Q: The target is the plasmid stabilization system protein from Planctomycetia.

Target sequence: MPRIRLTASAQSDLAEIWHYIAIEQQSPLNADSLADAFNERFQLLASHPHSEELVEHLRLGTRRSIVKKRFLVFYQAESDGILILRVLHGARLIRPEDLG

Starting minibinder: SSEEAGLYIIVKMLYRAGIIEVPEEVLKEWVLSLPMESLKRIYRSLSPEERDVHTEIVAKFLGMDPEEMRRILEEPN

A model of the two together, with the target as the first chain:
Amino acid sequence: MPRIRLTASAQSDLAEIWHYIAIEQQSPLNADSLADAFNERFQLLASHPHSEELVEHLRLGTRRSIVKKRFLVFYQAESDGILILRVLHGARLIRPEDLG
Amino acid sequence: SSEEAGLYIIVKMLYRAGIIEVPEEVLKEWVLSLPMESLKRIYRSLSPEERDVHTEIVAKFLGMDPEEMRRILEEPN
């Protein structure tokens, strides 16, 4: 099975998304559905690590995928899977400093 | 708190995806910073299988026996 690694920043990004959902939506079922969507997307990306186009104007070697039409997953291919760099809300203006 | 939400989602992802790897230092920081009432709240929100993952994580970072940790997490308040 390909590996899916999260950076500390990506881990914190997910925490912030879930915190927002818990406060604003007050719906655990929506949170569970979104968790499933992220897991499915991460597994798909790890199985096809070069399938999405590069976004190198933001960071070299970085690709972008979209979850539920509104969350952007930024990641890099690795020899044995993927490294998830950030998970950001799509309404934000994304700049190179956001990807480190 | 963001840490409480973070631990909740990481437990769910670890349960569902056997090969997701997270930096343990952030996970440990979350466990050590959260009050027990937060750890119990997460426990109650999880399915039985997810509770096993949560209990193992919390027990590991608090240095406790997992079965003793489970009994504590199951207590009200």

A: All structures and binding outcomes here are computed predictions, not assay results.

Q: Binder A17 grazes target N39 and Q43, I20 rests on target I4, and W30 covers target Q11 and A15. Does A17Y+I20G+W30T improve, impair or maintain binding?

A: It is predicted to impair binding severely. No reliable pose emerges, so the new contacts are unknown. Stripping two large hydrophobic side chains from the interface is a plausible cause.

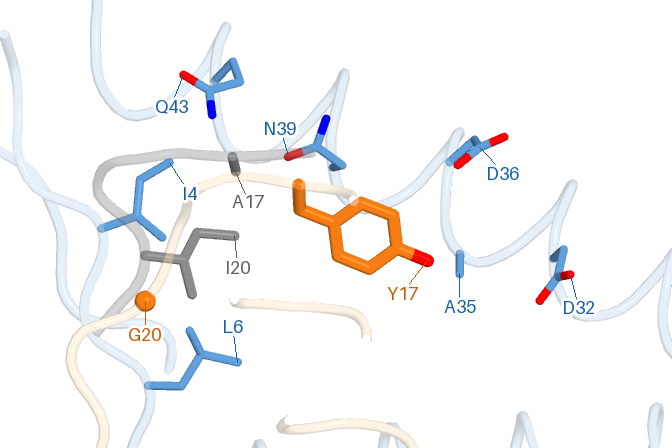
A17Y and I20G near target I4, N39 and Q43, with old side chains gray, new ones orange and target residues blue. These views use one predicted model apiece and draw its polar contacts as dashes; only those that persist from model to model count as bonds in the text.

Q: In the binder's first helix, S2 skims target A15, E16 and H19, and R16 forms a salt bridge with target D36. Does S2Y+R16Y disrupt association?

A: Yes, predicted association weakens. Y2 meets target S12, A15 and E16, hydrogen-bonding to S12, while Y16 lies against target N39. Losing the salt bridge may outweigh these additions.

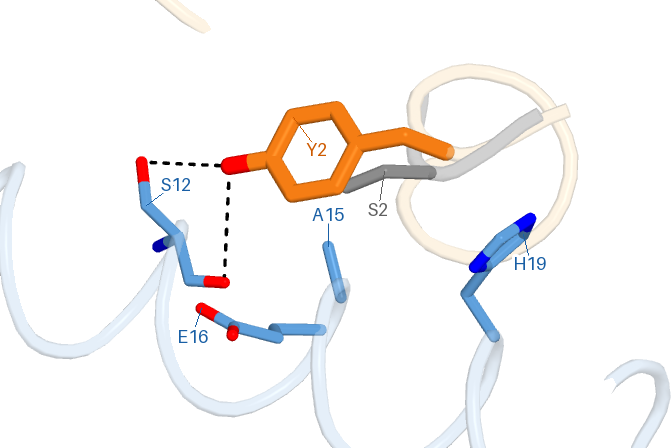
S2Y beside target S12, A15, E16 and H19.

Q: Binder I9, in the same helix, contacts target W18 and A35. Is I9V a gain, a loss or neutral?

A: A predicted loss. Valine keeps target W18 but no longer reaches A35, suggesting that isoleucine's extra carbon helps fill this hydrophobic patch.

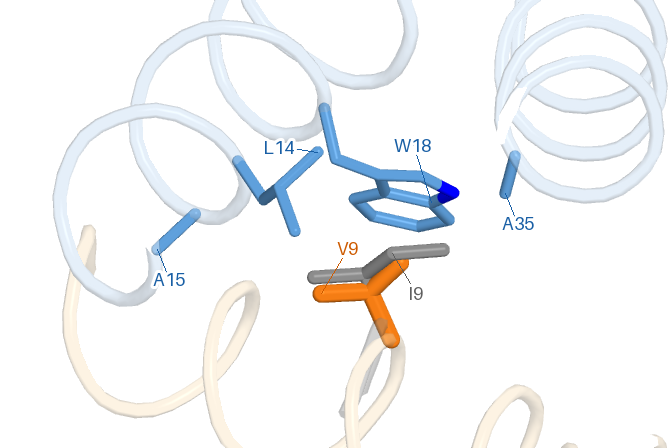
I9V among target L14, A15, W18 and A35.

Q: Binder S1 brushes target H19. Loop residue E21 pairs with target R3, leans on R5 and makes backbone hydrogen bonds to I4 and L6. Estimate how S1H+E21M affects binding.

A: It is expected to impair binding greatly. H1 remains peripheral, and M21 keeps everything except the salt bridge. A greasy side chain may sit poorly beside two arginines, though neither edit is tested alone.

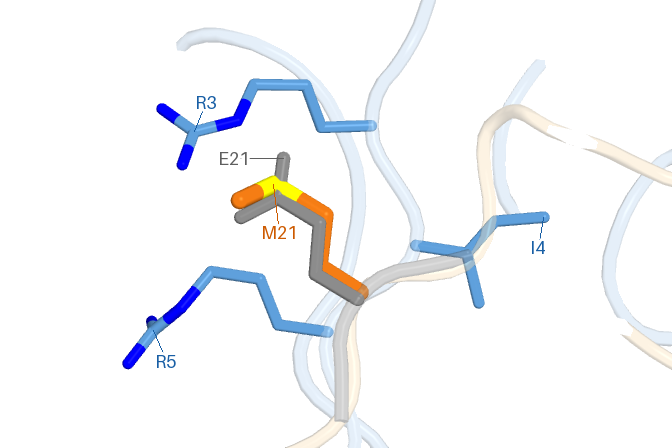
E21M beside target R3, I4 and R5.

Q: Binder S2 has only glancing contact with target A15, E16 and H19. Does S2V disrupt association?

A: No, association is predicted to improve, making this mutant the current lead. Valine packs against all three, probably because a compact nonpolar group fits this helix surface. Binder Y8 and I9 also pick up target A31, and I9 reaches target L34.

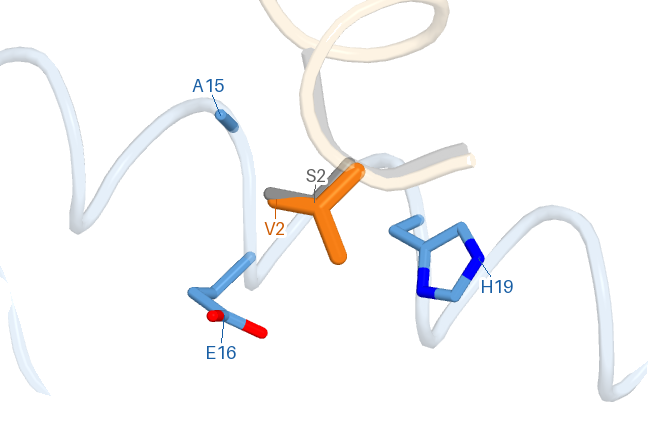
S2V beside target A15, E16 and H19.

Q: In the current lead's loop, I19 touches target I4 and Q43, and P23 touches target L6, T7 and A8. Label I19N+P23D as gain, loss or neutral.

A: A predicted gain, and both edits carry forward. N19 contacts target M1 and hydrogen-bonds to Q43 and the backbones of P2 and I4. D23 keeps target A8 and adds a hydrogen bond to Q11 involving backbone. These polar contacts may explain the gain, although binder M13 loses target N39.

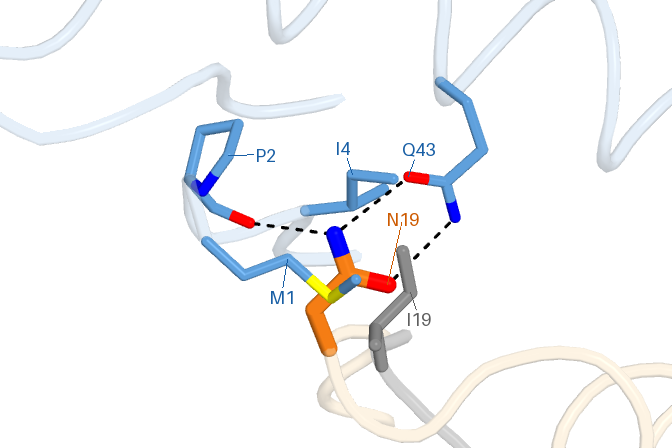
I19N among target M1, P2, I4 and Q43.

Q: Binder M13, in the first helix, sits against target L14, A35 and F42. E21 bridges to target R3, and D23 meets target A8 and Q11. Does M13Y+E21S+D23S improve, impair or maintain binding?

A: Predicted binding improves, and this mutant becomes the current lead. Y13 lies across target D32, A35 and D36, with a backbone hydrogen bond to N39. S21 gives up target R3 and R5 but keeps its backbone bonds, and S23 preserves aspartate's contacts. Binder Y8 now hydrogen-bonds to target D32, binder L14 reaches target F42, and V22 meets target L6. This repacking may be the benefit, but no single edit can be credited.

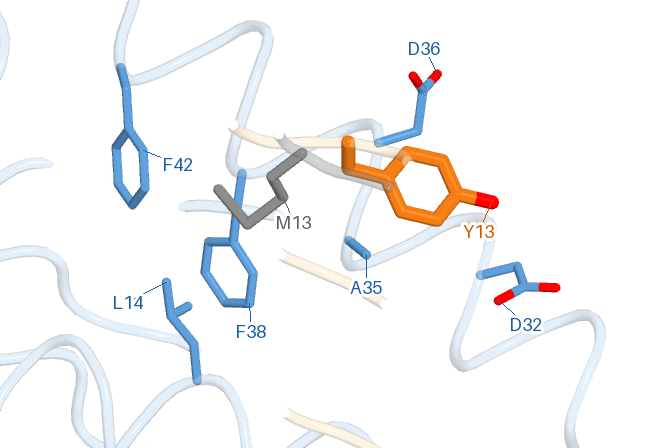
M13Y among target L14, D32, A35, D36 and F42.

Q: Binder V2 covers target A15, E16 and H19, S21 pairs with the target backbone, and V22 contacts target L6 and Q11. Does V2S+S21E+V22I disrupt association?

A: Yes, the predicted disruption is large. E21 regains the salt bridge to target R3, but S2 loses target A15 and I22 hardly reaches its partners. The binder's Y8 hydrogen bond and L14 contact also disappear. The bridge apparently cannot compensate for the poorer fit.

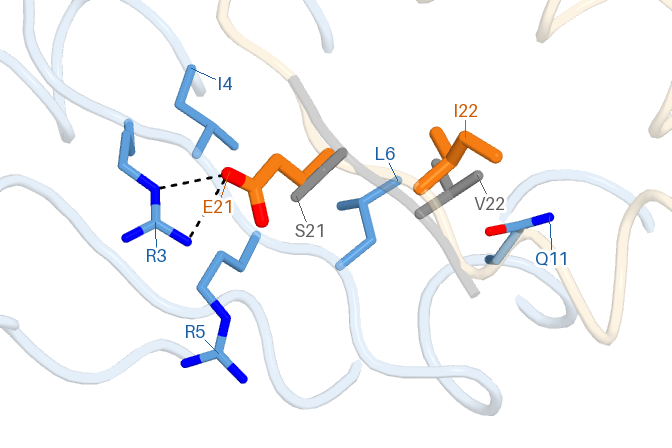
S21E and V22I near target R3, R5, L6 and Q11.

Q: Binder V2 and S21 start with those same contacts, and V26, in the second helix, rests on target A8 and Q11. Is V2S+S21F+V26S a gain, a loss or neutral?

A: A predicted loss. F21 lies on target R3 and R5, S26 trades packing for a hydrogen bond to target Q11, and S2 makes little contact. Giving up both valines' packing is a likely cost.

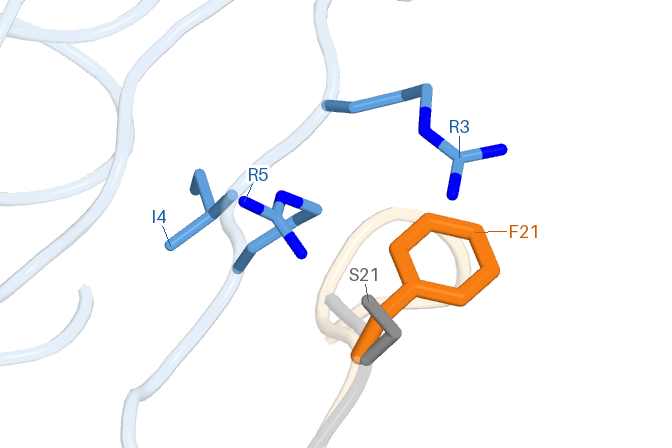
S21F beside target R3, I4 and R5.

Q: Binder I9 touches target L14 and W18, and Y13 spans target D32, A35 and D36. Estimate the effect of I9M+Y13R.

A: Computed binding falls sharply. M9 keeps both partners and R13 forms salt bridges with both aspartates, but binder R16 loses its bridge to target D36, Y8 its bond to target D32, and binder L14 its contact with target F42. The new arginine may compete for partners already in use.

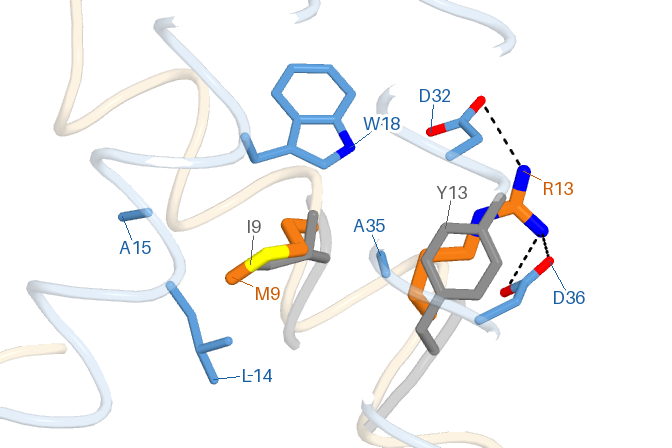
Y13R and I9M near target L14, W18, D32 and D36.

Q: Binder I20 leans on target I4, and W30, in the second helix, on target Q11 and A15. Does I20T+W30L disrupt association?

A: Yes, modelled association suffers badly. The binder shifts, leaving T20 only grazing target L93 and L30 target H89. The larger original side chains probably help hold it in place.

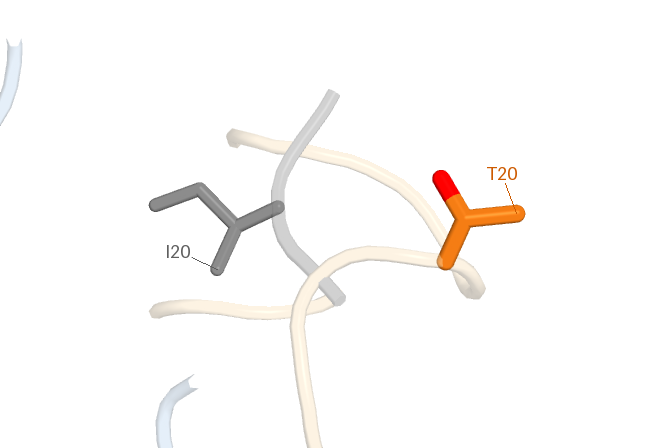
I20T with the old binder overlaid on the new pose and no target residue close enough to draw.

Q: Binder Y13 covers target D32, A35 and D36, I20 meets target I4, and S23 meets target A8 and Q11. Label Y13M+I20Q+S23P as gain, loss or neutral.

A: A large predicted loss. M13 contacts target L14 and F42, while binder L14 loses F42. Q20 still touches target I4, and P23 rests on target T7 and A8 without the bond to Q11. That missing bond and a polar residue at position 20 may both contribute.

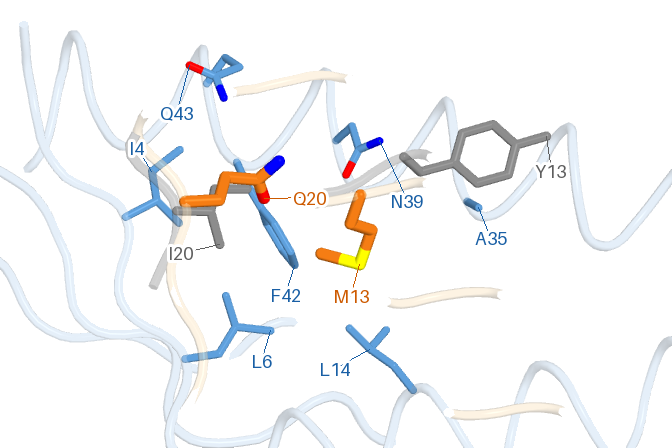
Y13M and I20Q near target I4, L14, A35 and F42.

Q: Binder V22 sits against target L6 and Q11. Does V22N improve, impair or maintain binding?

A: It is predicted to impair binding. Asparagine scarcely contacts either residue, and binder Y8 loses its hydrogen bond to target D32. A polar amide is probably a poor partner for the target's leucine.

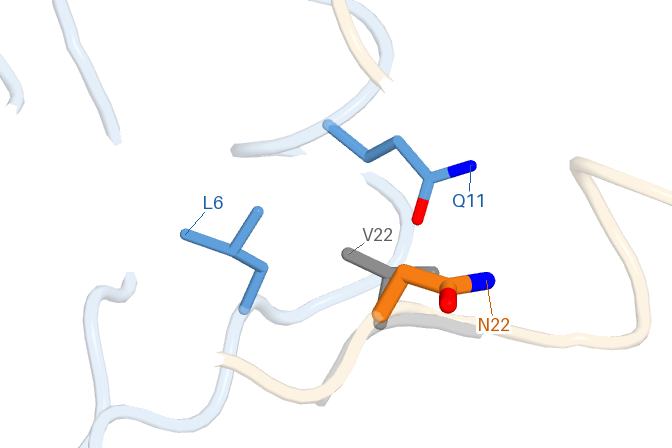
V22N beside target L6 and Q11.

Q: Binder loop residue A17 just reaches target M1 and Q43, while W30 covers target Q11 and A15. Does A17Y+W30S disrupt association?

A: Yes, association is expected to weaken. Y17 contacts target M1, N39, E40 and Q43, hydrogen-bonding to E40, and S30 bonds to target Q11. These additions seem not to replace tryptophan's broad surface, though binder Y13 also slips off both target aspartates.

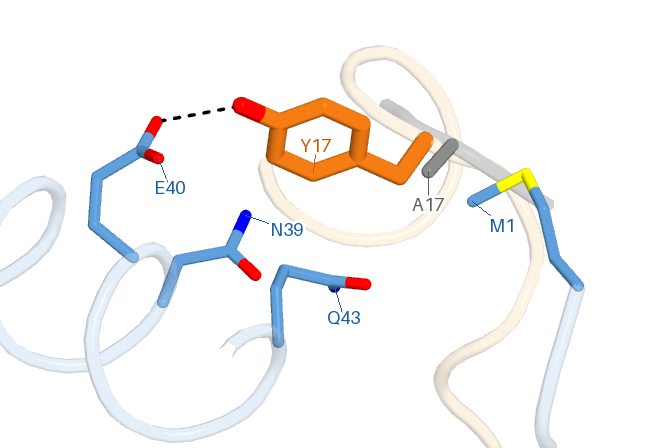
A17Y among target M1, N39, E40 and Q43.

Q: Binder N19 hydrogen-bonds to target P2, I4 and Q43, and I20 rests on target I4. Is N19Y+I20E a gain, a loss or neutral?

A: A heavy predicted loss. Y19 packs against target I4, L6 and F42 and bonds to N39, while E20 leaves target I4 for a salt bridge with R3. The loop probably depends on the hydrogen bonds and packing it gives up.

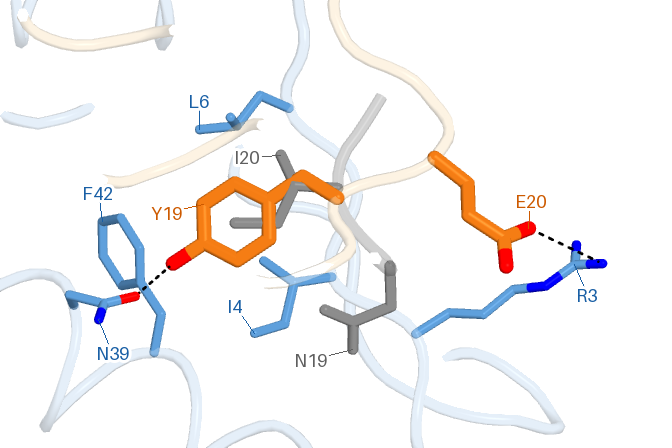
N19Y and I20E near target R3, I4, L6, N39 and F42, with the old binder overlaid on the new pose.

Q: Binder V2 contacts target A15, E16 and H19, and V22 contacts target L6 and Q11. Estimate the effect of V2R+V22T.

A: It is expected to impair binding. R2 retains only target E16, T22 only target Q11, and binder Y8 loses its hydrogen bond. Both sites appear to prefer compact nonpolar groups, though their effects are not separated here.

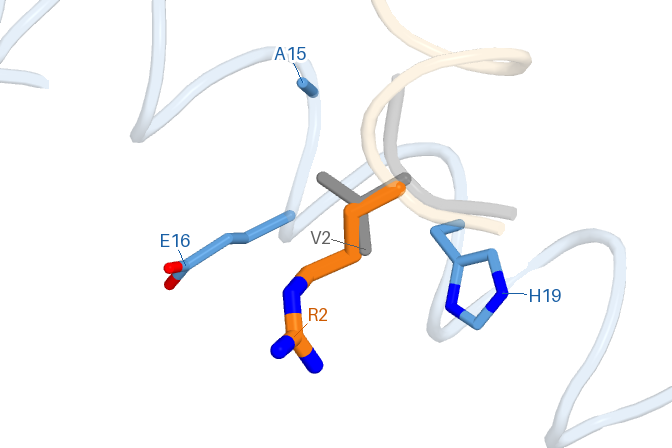
V2R beside target A15, E16 and H19.

Q: Which design ranks best overall?

A: The current lead, carrying S2V+M13Y+I19N+E21S+P23S. Its predicted binding is far better than the start's, and its interface is modelled confidently.

Final sequence: SVEEAGLYIIVKYLYRAGNISVSEEVLKEWVLSLPMESLKRIYRSLSPEERDVHTEIVAKFLGMDPEEMRRILEEPN

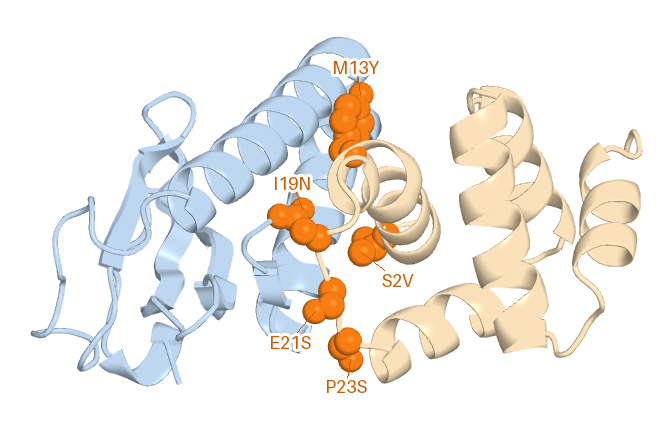
The final complex, with the target pale blue, the binder pale orange and side chains that differ from the start as orange spheres.

Q: What does this target want from a binder?

A: Along the binder's first helix, the predictions favor valine at position 2, against target A15, E16 and H19, and isoleucine at 9, against target L14 and W18. Binder Y8, Y13 and R16 suit the acidic patch at target D32 and D36.

In the loop, they favor hydrogen bonds from N19 and S23, backbone pairing of S21 with target I4 and L6, and nonpolar packing by I20 and V22. Binder V26 and W30 add hydrophobic cover around target Q11. Only positions 2, 9 and 22 are tested singly, so the other preferences are less certain.

The predictions argue against shrinking binder I9 or W30, putting polar residues at 20 or 22, and adding salt bridges at the expense of existing packing and hydrogen bonds.